The binding site on this Arc family DNA-binding protein, from the Stutzerimonas stutzeri group, poses a problem of mixed chemistry. Its largely helical surface sets greasy leucines, isoleucines and valines among charged arginines and polar amides. A small helical binder has to cover the former without stranding the latter away from water or a partner.

The target's sequence is: MTSFPSALAEQAVTARVATSPVAVQTVYNSRTADKFIVRVEPTVLAEVKRLAQAQGRSVNAELIAAVLDGLNGHLRSQTLLAILKAHNGSEADRILAGVPVLHVATRAKRQFVMRLPANVRQQIEDIAGVGSMNGWVAGKVVAWVNTQRQCEALLCASMLSRITE

The 68-residue binder starts as: SISEEFLEILEELNEAWKDGTITTLELLLMLLQVYNKVISEMIKDGYDVDEIQEVEDLYDEVLEKLAQ

Predicted complex (target, then binder):
Amino acid sequence: MTSFPSALAEQAVTARVATSPVAVQTVYNSRTADKFIVRVEPTVLAEVKRLAQAQGRSVNAELIAAVLDGLNGHLRSQTLLAILKAHNGSEADRILAGVPVLHVATRAKRQFVMRLPANVRQQIEDIAGVGSMNGWVAGKVVAWVNTQRQCEALLCASMLSRITE
Amino acid sequence: SISEEFLEILEELNEAWKDGTITTLELLLMLLQVYNKVISEMIKDGYDVDEIQEVEDLYDEVLEKLAQ
């Protein structure tokens, strides 16, 4: 259940990232980087932490991935889900029926301070409105978590089917 | 640039997929790992949204082709 990256894939990522030094000075080293407090249920945040660990990245990076997907209308995550549904065929609906759905709480339970890339805050504001930014982000994080759990279930099923053949 | 390096990795994966070296599922897994790692490093290193979006757009194009 836990193993899915091949050693080849991990080596390819390591070699490319390691040989591609970031020469660009980061504008976001300053103390003026955009900070944003997201408020979600503890269960949602726990799932974000688990997903981040599985992906080998920080909680901040996982939350930003959720925001960027939301800014793109969830096209990226839904396209991935569609590919995985097609690979699982008629079993996809049964597999997904076993995945619990998380909901946006009306009361924020847990806070996390995000560090946003430049201009991401402005993009959120343009879409959601100033007074609705937190609700919008929380909604996108929950949607992200739900979709990623579905993708994980379908990926796991595809990998298990491969082993039994 | 990092978007150019990402594109180079994508081209290598595509060639391996086209010639049968890797399956579609293997391609998808490797694509996910490379994308997530690249985006995570760009965020950590403070890349601007335009540079991040270039990588996102390339990834989205590959996903759309795989969804055909």
């Amino acid at each position: 259940m836990t193993s899915f990256p091949s050693a080849l894939a991990e080596q390819a990522v390591t070699a490319r990232v390691a040989t591609s030094p970031v020469a660009v000075q980061t504008v976001y080293n300053s103390r003026t980087a955009d900070k944003f407090i997201v408020r979600v249920e503890p269960t949602v945040l726990a799932e974000v932490k688990r997903l981040a660990q599985a992906q080998g990245r920080s909680v901040n990076a996982e939350l930003i991935a959720a925001v960027l997907d939301g800014l793109n209308g969830h096209l990226r995550s839904q396209t991935l889900l569609a590919i995985l549904k097609a690979h699982n065929g008629s079993e996809a609906d049964r597999i997904l029926a076993g995945v619990p759905v998380l909901h946006v709480a009306t009361r924020a339970k847990r806070q996390f301070v995000m560090r946003l890339p430049a201009n991401v805050r402005q993009q959120i504001e343009d879409i959601a409105g100033v007074g609705s930014m937190n609700g919008w982000v929380a909604g996108k994080v929950v949607a992200w978590v739900n979709t990623q759990r579905q993708c994980e279930a379908l990926l796991c099923a595809s990998m298990l089917s491969r082993i039994t053949e | 640039s990092i978007s150019e390096e990402f594109l180079e990795i994508l081209e290598e994966l595509n060639e391996a997929w086209k010639d049968g070296t890797i399956t579609t599922l293997e391609l998808l897994l490797m694509l996910l790992q490379v994308y997530n790692k690249v985006i995570s490093e760009m965020i950590k290193d403070g890349y601007d949204v335009d540079e991040i979006q270039e990588v996102e757009d390339l990834y989205d194009e590959v996903l759309e082709k795989l969804a055909q």

All structures here are computed, and every outcome is an assessment of the modelled interface, with nothing measured. Edits always refer to the binder. Each mutant is built on the working design, initially the starting sequence, and compared with it.

What is the verdict on I52→M/Y59→T? Detrimental, by prediction. In the binder's third helix, I52 rests on target P117 and Y59 lies against target R76. The mutant cannot be placed reliably. Trading a branched side chain for a flexible one and removing an aromatic ring could each loosen the fit.

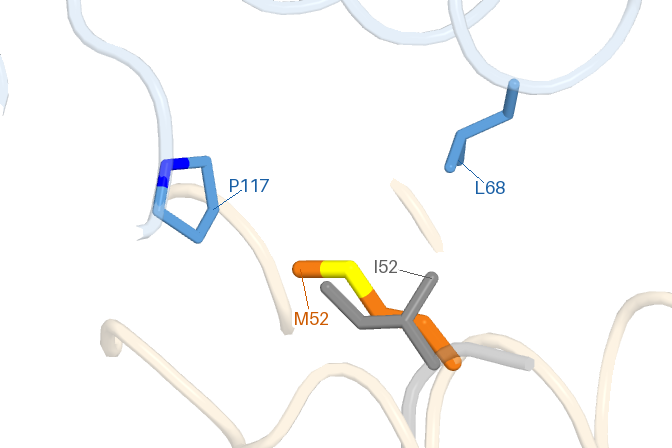
I52→M near target L68 and P117, with the old side chain gray, the new one orange and target residues blue, as in all close-ups. Here and below, any dashes link polar atoms that lie close in one sampled model; the text counts only contacts that most of the models share.

Would N36→W/D45→L make the binder better? Probably not; it looks far worse. Both sit in the second helix, where N36 hydrogen-bonds to target Q55 and R57 and D45 touches target V22. No dependable binding arrangement emerges. Tryptophan may fit poorly where a small amide meets polar partners, though the leucine could also contribute.

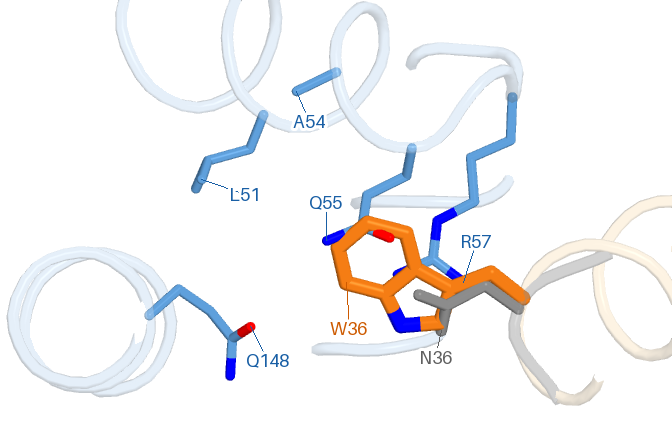
N36→W near target Q55 and R57, with the mutant laid onto the earlier pose.

If I introduce E5→Q/V49→T, does predicted binding go down? No, it holds steady. E5, in the first helix, only grazes target S20, and Q5 finds no lasting partner. Threonine, shaped much like valine, keeps position 49 in the third helix against target V120. Binder E26 loses its salt bridge to target R162 at no apparent net cost. The working design stays.

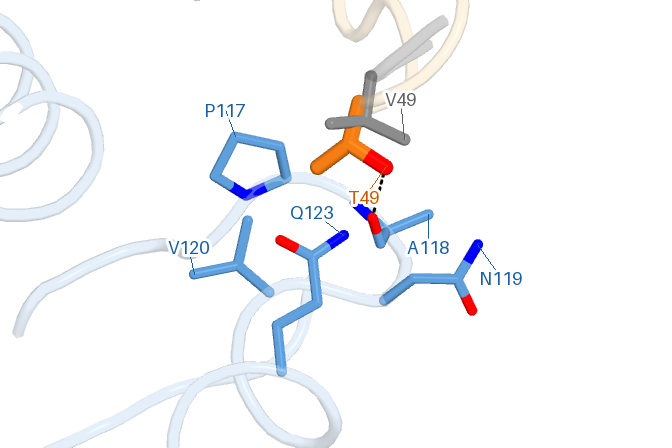
V49→T beside target P117, A118, N119, V120 and Q123.

What should E5→Y/N36→D do to target engagement? Probably weaken it. The marginal contact of E5 with target S20 leaves little to lose, but N36 hydrogen-bonds to target Q55 and R57. Aspartate keeps the size of asparagine while adding charge and losing its side-chain hydrogen-bond donor. That may matter, although the mutant's placement is too uncertain to say.

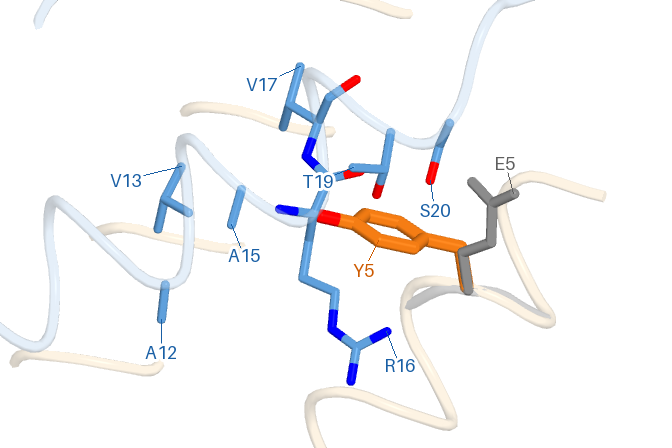
E5→Y near target V13, R16 and S20, with the mutant laid onto the earlier pose.

Is predicted binding better after T23→S/L66→I, or not? Better, yes. Position 23, in the loop before the second helix, has no stable partner with either side chain. Position 66, near the binder's end, leans on target I83 before and after. Elsewhere, binder V49 gains target Q123 and binder L63 gains target T79, suggesting a subtly closer fit of the third helix. Neither edit explains this directly. Both enter the working design.

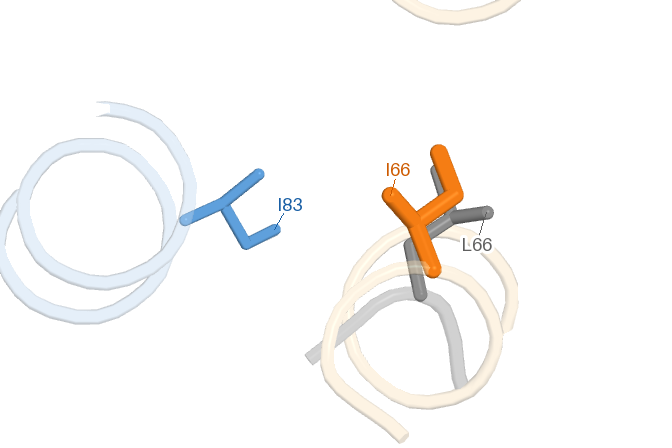
L66→I beside target I83.

What is the verdict on E5→R/Q53→W? Detrimental in the model. E5 now lies against target R16, a contact that the like-charged R5 loses. In the third helix, Q53 merely brushes target R76, whereas W53 reaches target L68, L71 and N72 and hydrogen-bonds to target Q123. The binder shifts, and its D60 gains a hydrogen bond to target N72. These new contacts do not add up to a better interface.

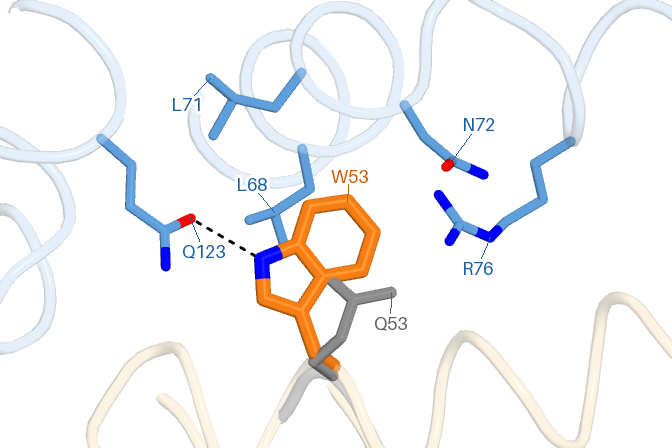
Q53→W among target L68, L71, N72, R76 and Q123, with the old binder laid onto the new pose.

Would A16→R/S40→I make the binder better? Probably not; it looks much worse. A16, in the first helix, makes no consistent target contact, while S40, in the second, sits against target R57. The prediction fails to settle on a binding position. Branched isoleucine may crowd a spot that accommodates serine, but the arginine's effect cannot be separated out.

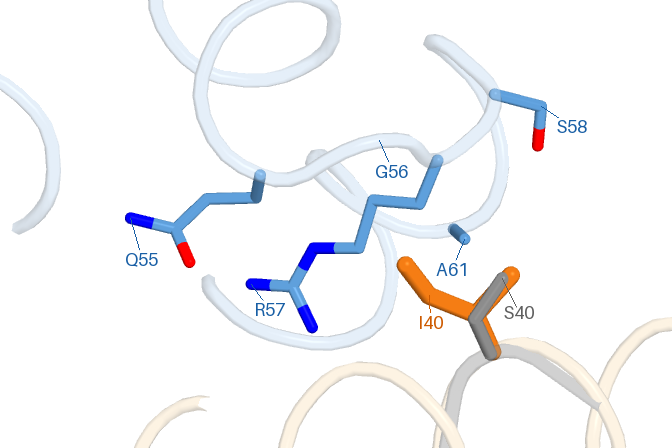
S40→I near target R57, S58 and A61, with the mutant laid onto the earlier pose.

If I introduce L25→A/I52→T, does predicted binding go down? Yes, it drops sharply. L25, early in the second helix, nestles against target H87 and S158, and I52 covers target P117. Both edits remove nonpolar surface, at widely separated parts of the interface, which plausibly explains why the mutant has no well-defined seat.

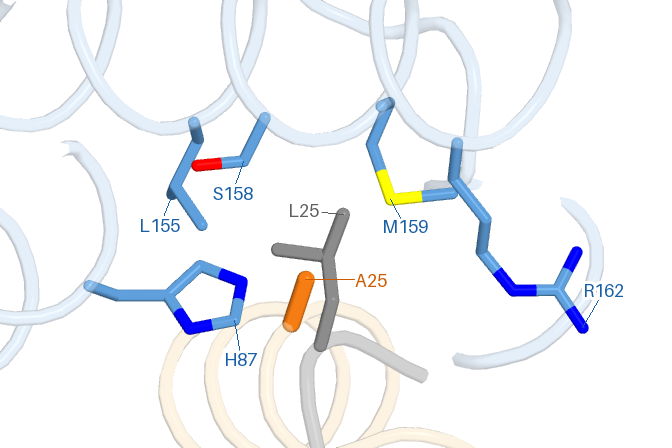
L25→A near target H87, L155, S158, M159 and R162.

What should S40→Y/I43→F do to target engagement? Probably weaken it greatly. S40 meets target R57, and I43, a helical turn away, fits against target A61 and I64. With rings at both positions, the complex cannot be modelled with confidence. The added bulk may hold the second helix away from the target.

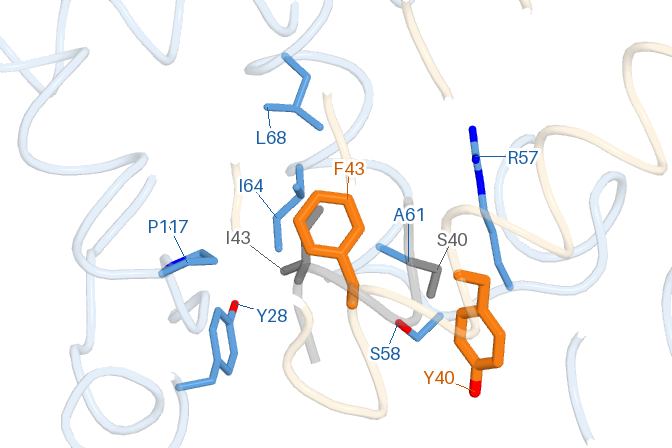
S40→Y/I43→F near target R57, S58, A61 and I64.

Is predicted binding better after S40→L/D45→E, or not? Not; it is far worse. D45 only skims target A23, Q25 and Y28, and glutamate preserves its charge. Suspicion therefore falls on leucine, another larger replacement for the serine beside target R57. This remains an inference, since the mutant's position is unresolved.

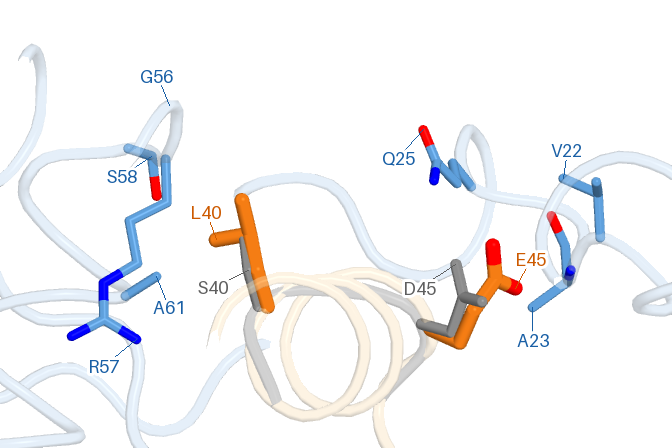
S40→L/D45→E near target A23, Q25, R57 and A61, with the mutant laid onto the earlier pose.

What is the verdict on I2→Y/N36→Y? Strongly detrimental, as computed. I2, at the start of the first helix, hardly reaches target R16. N36 is more involved, lying against target R57 and hydrogen-bonding to it and to target Q55. No trustworthy arrangement results. Like tryptophan, tyrosine may be unable to reproduce the amide's close polar fit.

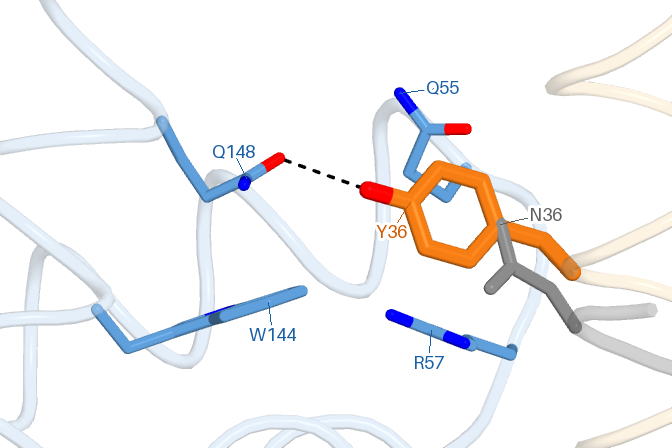
N36→Y near target Q55, R57, W144 and Q148.

Would L25→S/E26→M make the binder better? Probably not; it looks far worse. L25 contacts target H87 and S158, and its neighbour E26 forms a salt bridge with target R162. The edits remove both a nonpolar side chain and a charge pair, and the docking becomes uncertain. That bridge disappeared harmlessly in an earlier mutant, so losing the leucine seems the likelier cause.

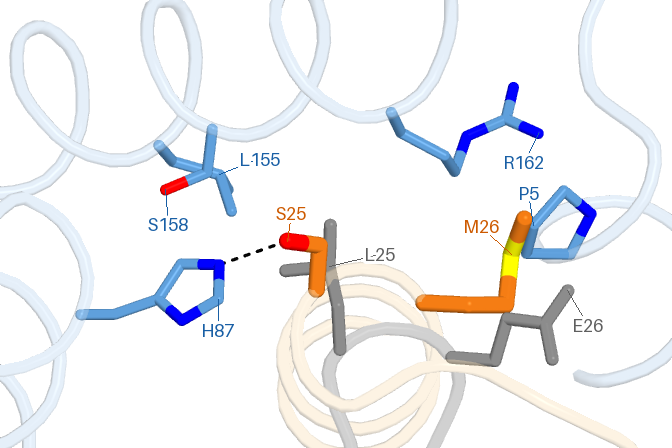
L25→S/E26→M near target H87, L155, S158 and R162.

If I introduce L25→G/E56→D, does predicted binding go down? Yes, steeply. Glycine removes the side chain touching target H87 and S158 and tends to destabilize helices. In the third helix, E56 runs along target R76 and pairs with its charge, which the shorter aspartate may struggle to reach. Either could account for the lack of a convincing bound structure.

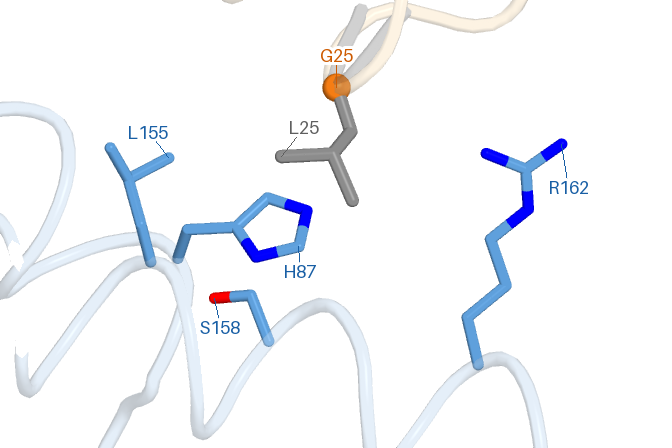
L25→G near target H87, L155, S158 and R162, with the mutant laid onto the earlier pose.

What should D45→L/L63→R do to target engagement? Probably weaken it severely. D45 lies at the fringe of target A23, Q25 and Y28, while L63, in the third helix, presses on target T79 and I83. The mutant finds no reliable placement. Arginine would put a positive charge on a largely nonpolar patch near target R76, although D45→L has now appeared in two poor mutants and may share the blame.

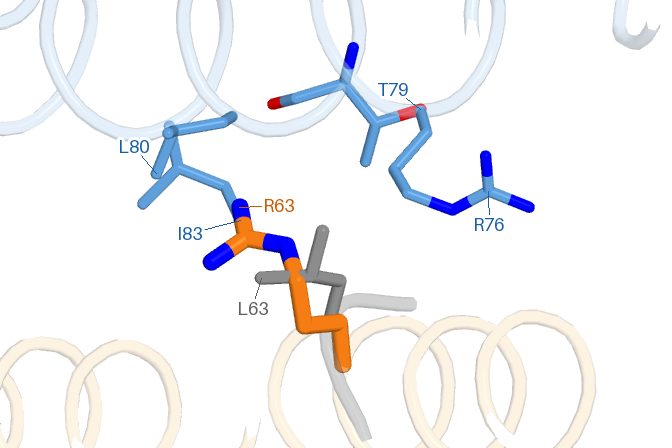
L63→R near target R76, T79, L80 and I83, with the mutant laid onto the earlier pose.

Is predicted binding better after I22→A/D48→E, or not? Not; it is worse. Both are loop residues, with I22 glancing off target P5 and D48 resting on target A118. The mutant's position is uncertain, and these modest contacts do not explain why. I22 might help support the binder's own fold.

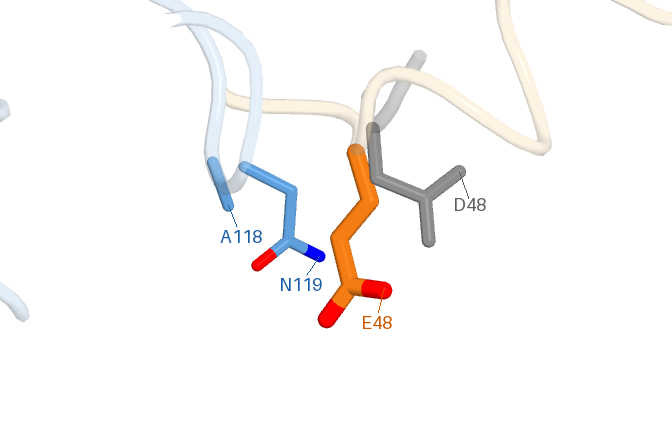
D48→E beside target A118 and N119.

What is the verdict on D48→R/V49→Y? Strongly beneficial, by prediction. R48 keeps the contact with target A118. Y49 retains the valine's backbone hydrogen bond to that residue and its contacts with target N119, V120 and Q123, then extends to target L68 and L71. The ring probably covers nonpolar surface beyond valine's reach, though the charge reversal may also help. Binder E26 stops packing against target R162. Both edits join the working design.

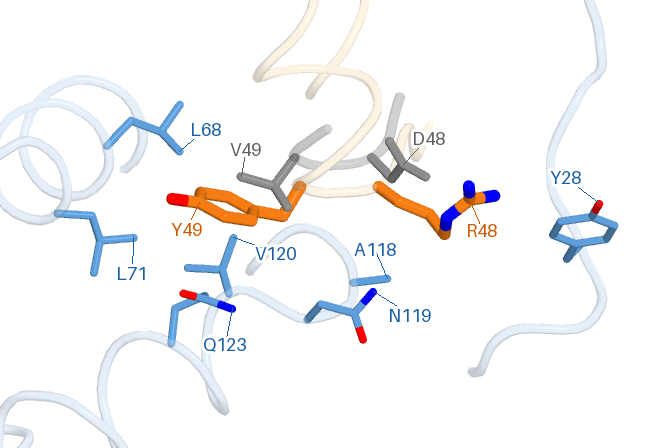
D48→R/V49→Y among target L68, L71, A118, V120 and Q123.

Would L25→M/I43→Y make the binder better? Probably not; it looks far worse. M25 adds target L84 and H87 to the leucine's contact with target S158, and Y43 adds target P117 to A61 and I64. But the binder moves. Its E26 and S40 gain contacts, while R48 leaves target A118 and Y49 leaves target L68 and L71. The local gains appear to come at the expense of the fit around Y49.

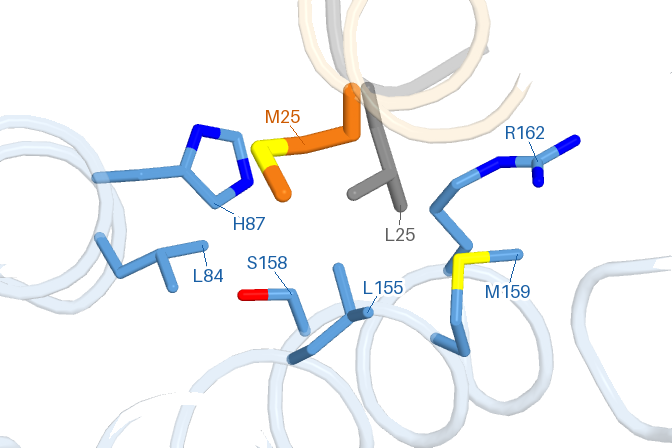
L25→M near target L84, H87, S158 and M159.

If I introduce S40→G/K44→D, does predicted binding go down? No, it goes up. G40 only brushes target R57 and A61. A turn along the second helix, K44 has no lasting partner, but D44 hydrogen-bonds to target S58 and N60. Binder L29 also gains target M159, and binder N36 packs against target Q55. Glycine may make room for the helix to settle while aspartate secures it, but their shares are unknown. The working design takes both.

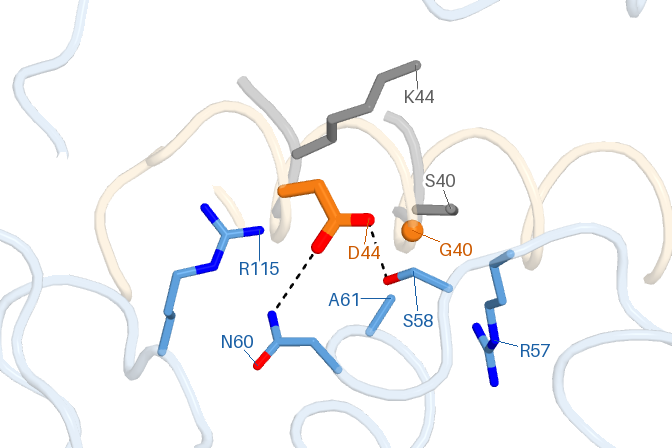
S40→G/K44→D near target R57, S58, N60 and A61.

What should E26→M/N36→L do to target engagement? Probably weaken it a great deal. E26 has no stable partner by now, and M26 reaches target P5. L36 keeps the asparagine's packing on target Q55 and R57 and its backbone hydrogen bond to the latter. Yet the binder shifts, with its L25 gaining target H87 and its D44 losing the bond to target N60. Leucine may suit these polar surroundings poorly, but the contacts do not fully explain so large a drop.

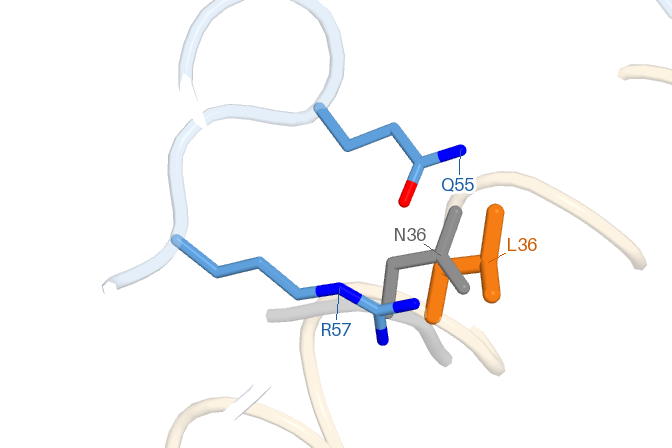
N36→L beside target Q55 and R57.

The best design overall carries T23→S/S40→G/K44→D/D48→R/V49→Y/L66→I. It has a confidently modelled interface and is predicted to bind far better than the start.

Its sequence is: SISEEFLEILEELNEAWKDGTISTLELLLMLLQVYNKVIGEMIDDGYRYDEIQEVEDLYDEVLEKIAQ

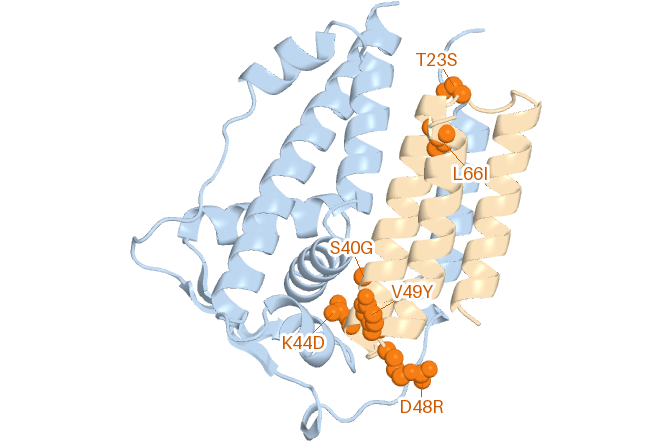
The whole final complex, with the target pale blue, the binder pale orange and side chains that differ from the start shown as orange spheres.

The predictions favor a binder whose second and third helices carry well-fitted nonpolar side chains. Binder L25 and L29 meet the region around target M159, while L28, L32, L63, I66 and A67 cover target L80 and I83. Binder I43 fits target A61 and I64, and I52 covers target P117. Tyrosine at binder position 49, introduced alongside R48, reaches target L68, V120 and Q123 while keeping a backbone bond to target A118.

For the polar parts, the models favor binder N36 beside target Q55 and R57, a very small residue at position 40, and D44 bonding to target S58 and N60. Target R76 is met by the acidic E56 and D60 and the ring of Y59, and binder S23 ends up hydrogen-bonded to target R162.

The predictions disfavor bulk at binder position 40, aromatic rings at 43, a positive charge at 63, and every replacement tried for L25, N36 and I52. Since all edits came in pairs, these preferences are inferences. Extra contacts also deserve caution when they move the binder, as each mutant with a shifted pose is predicted to bind less well.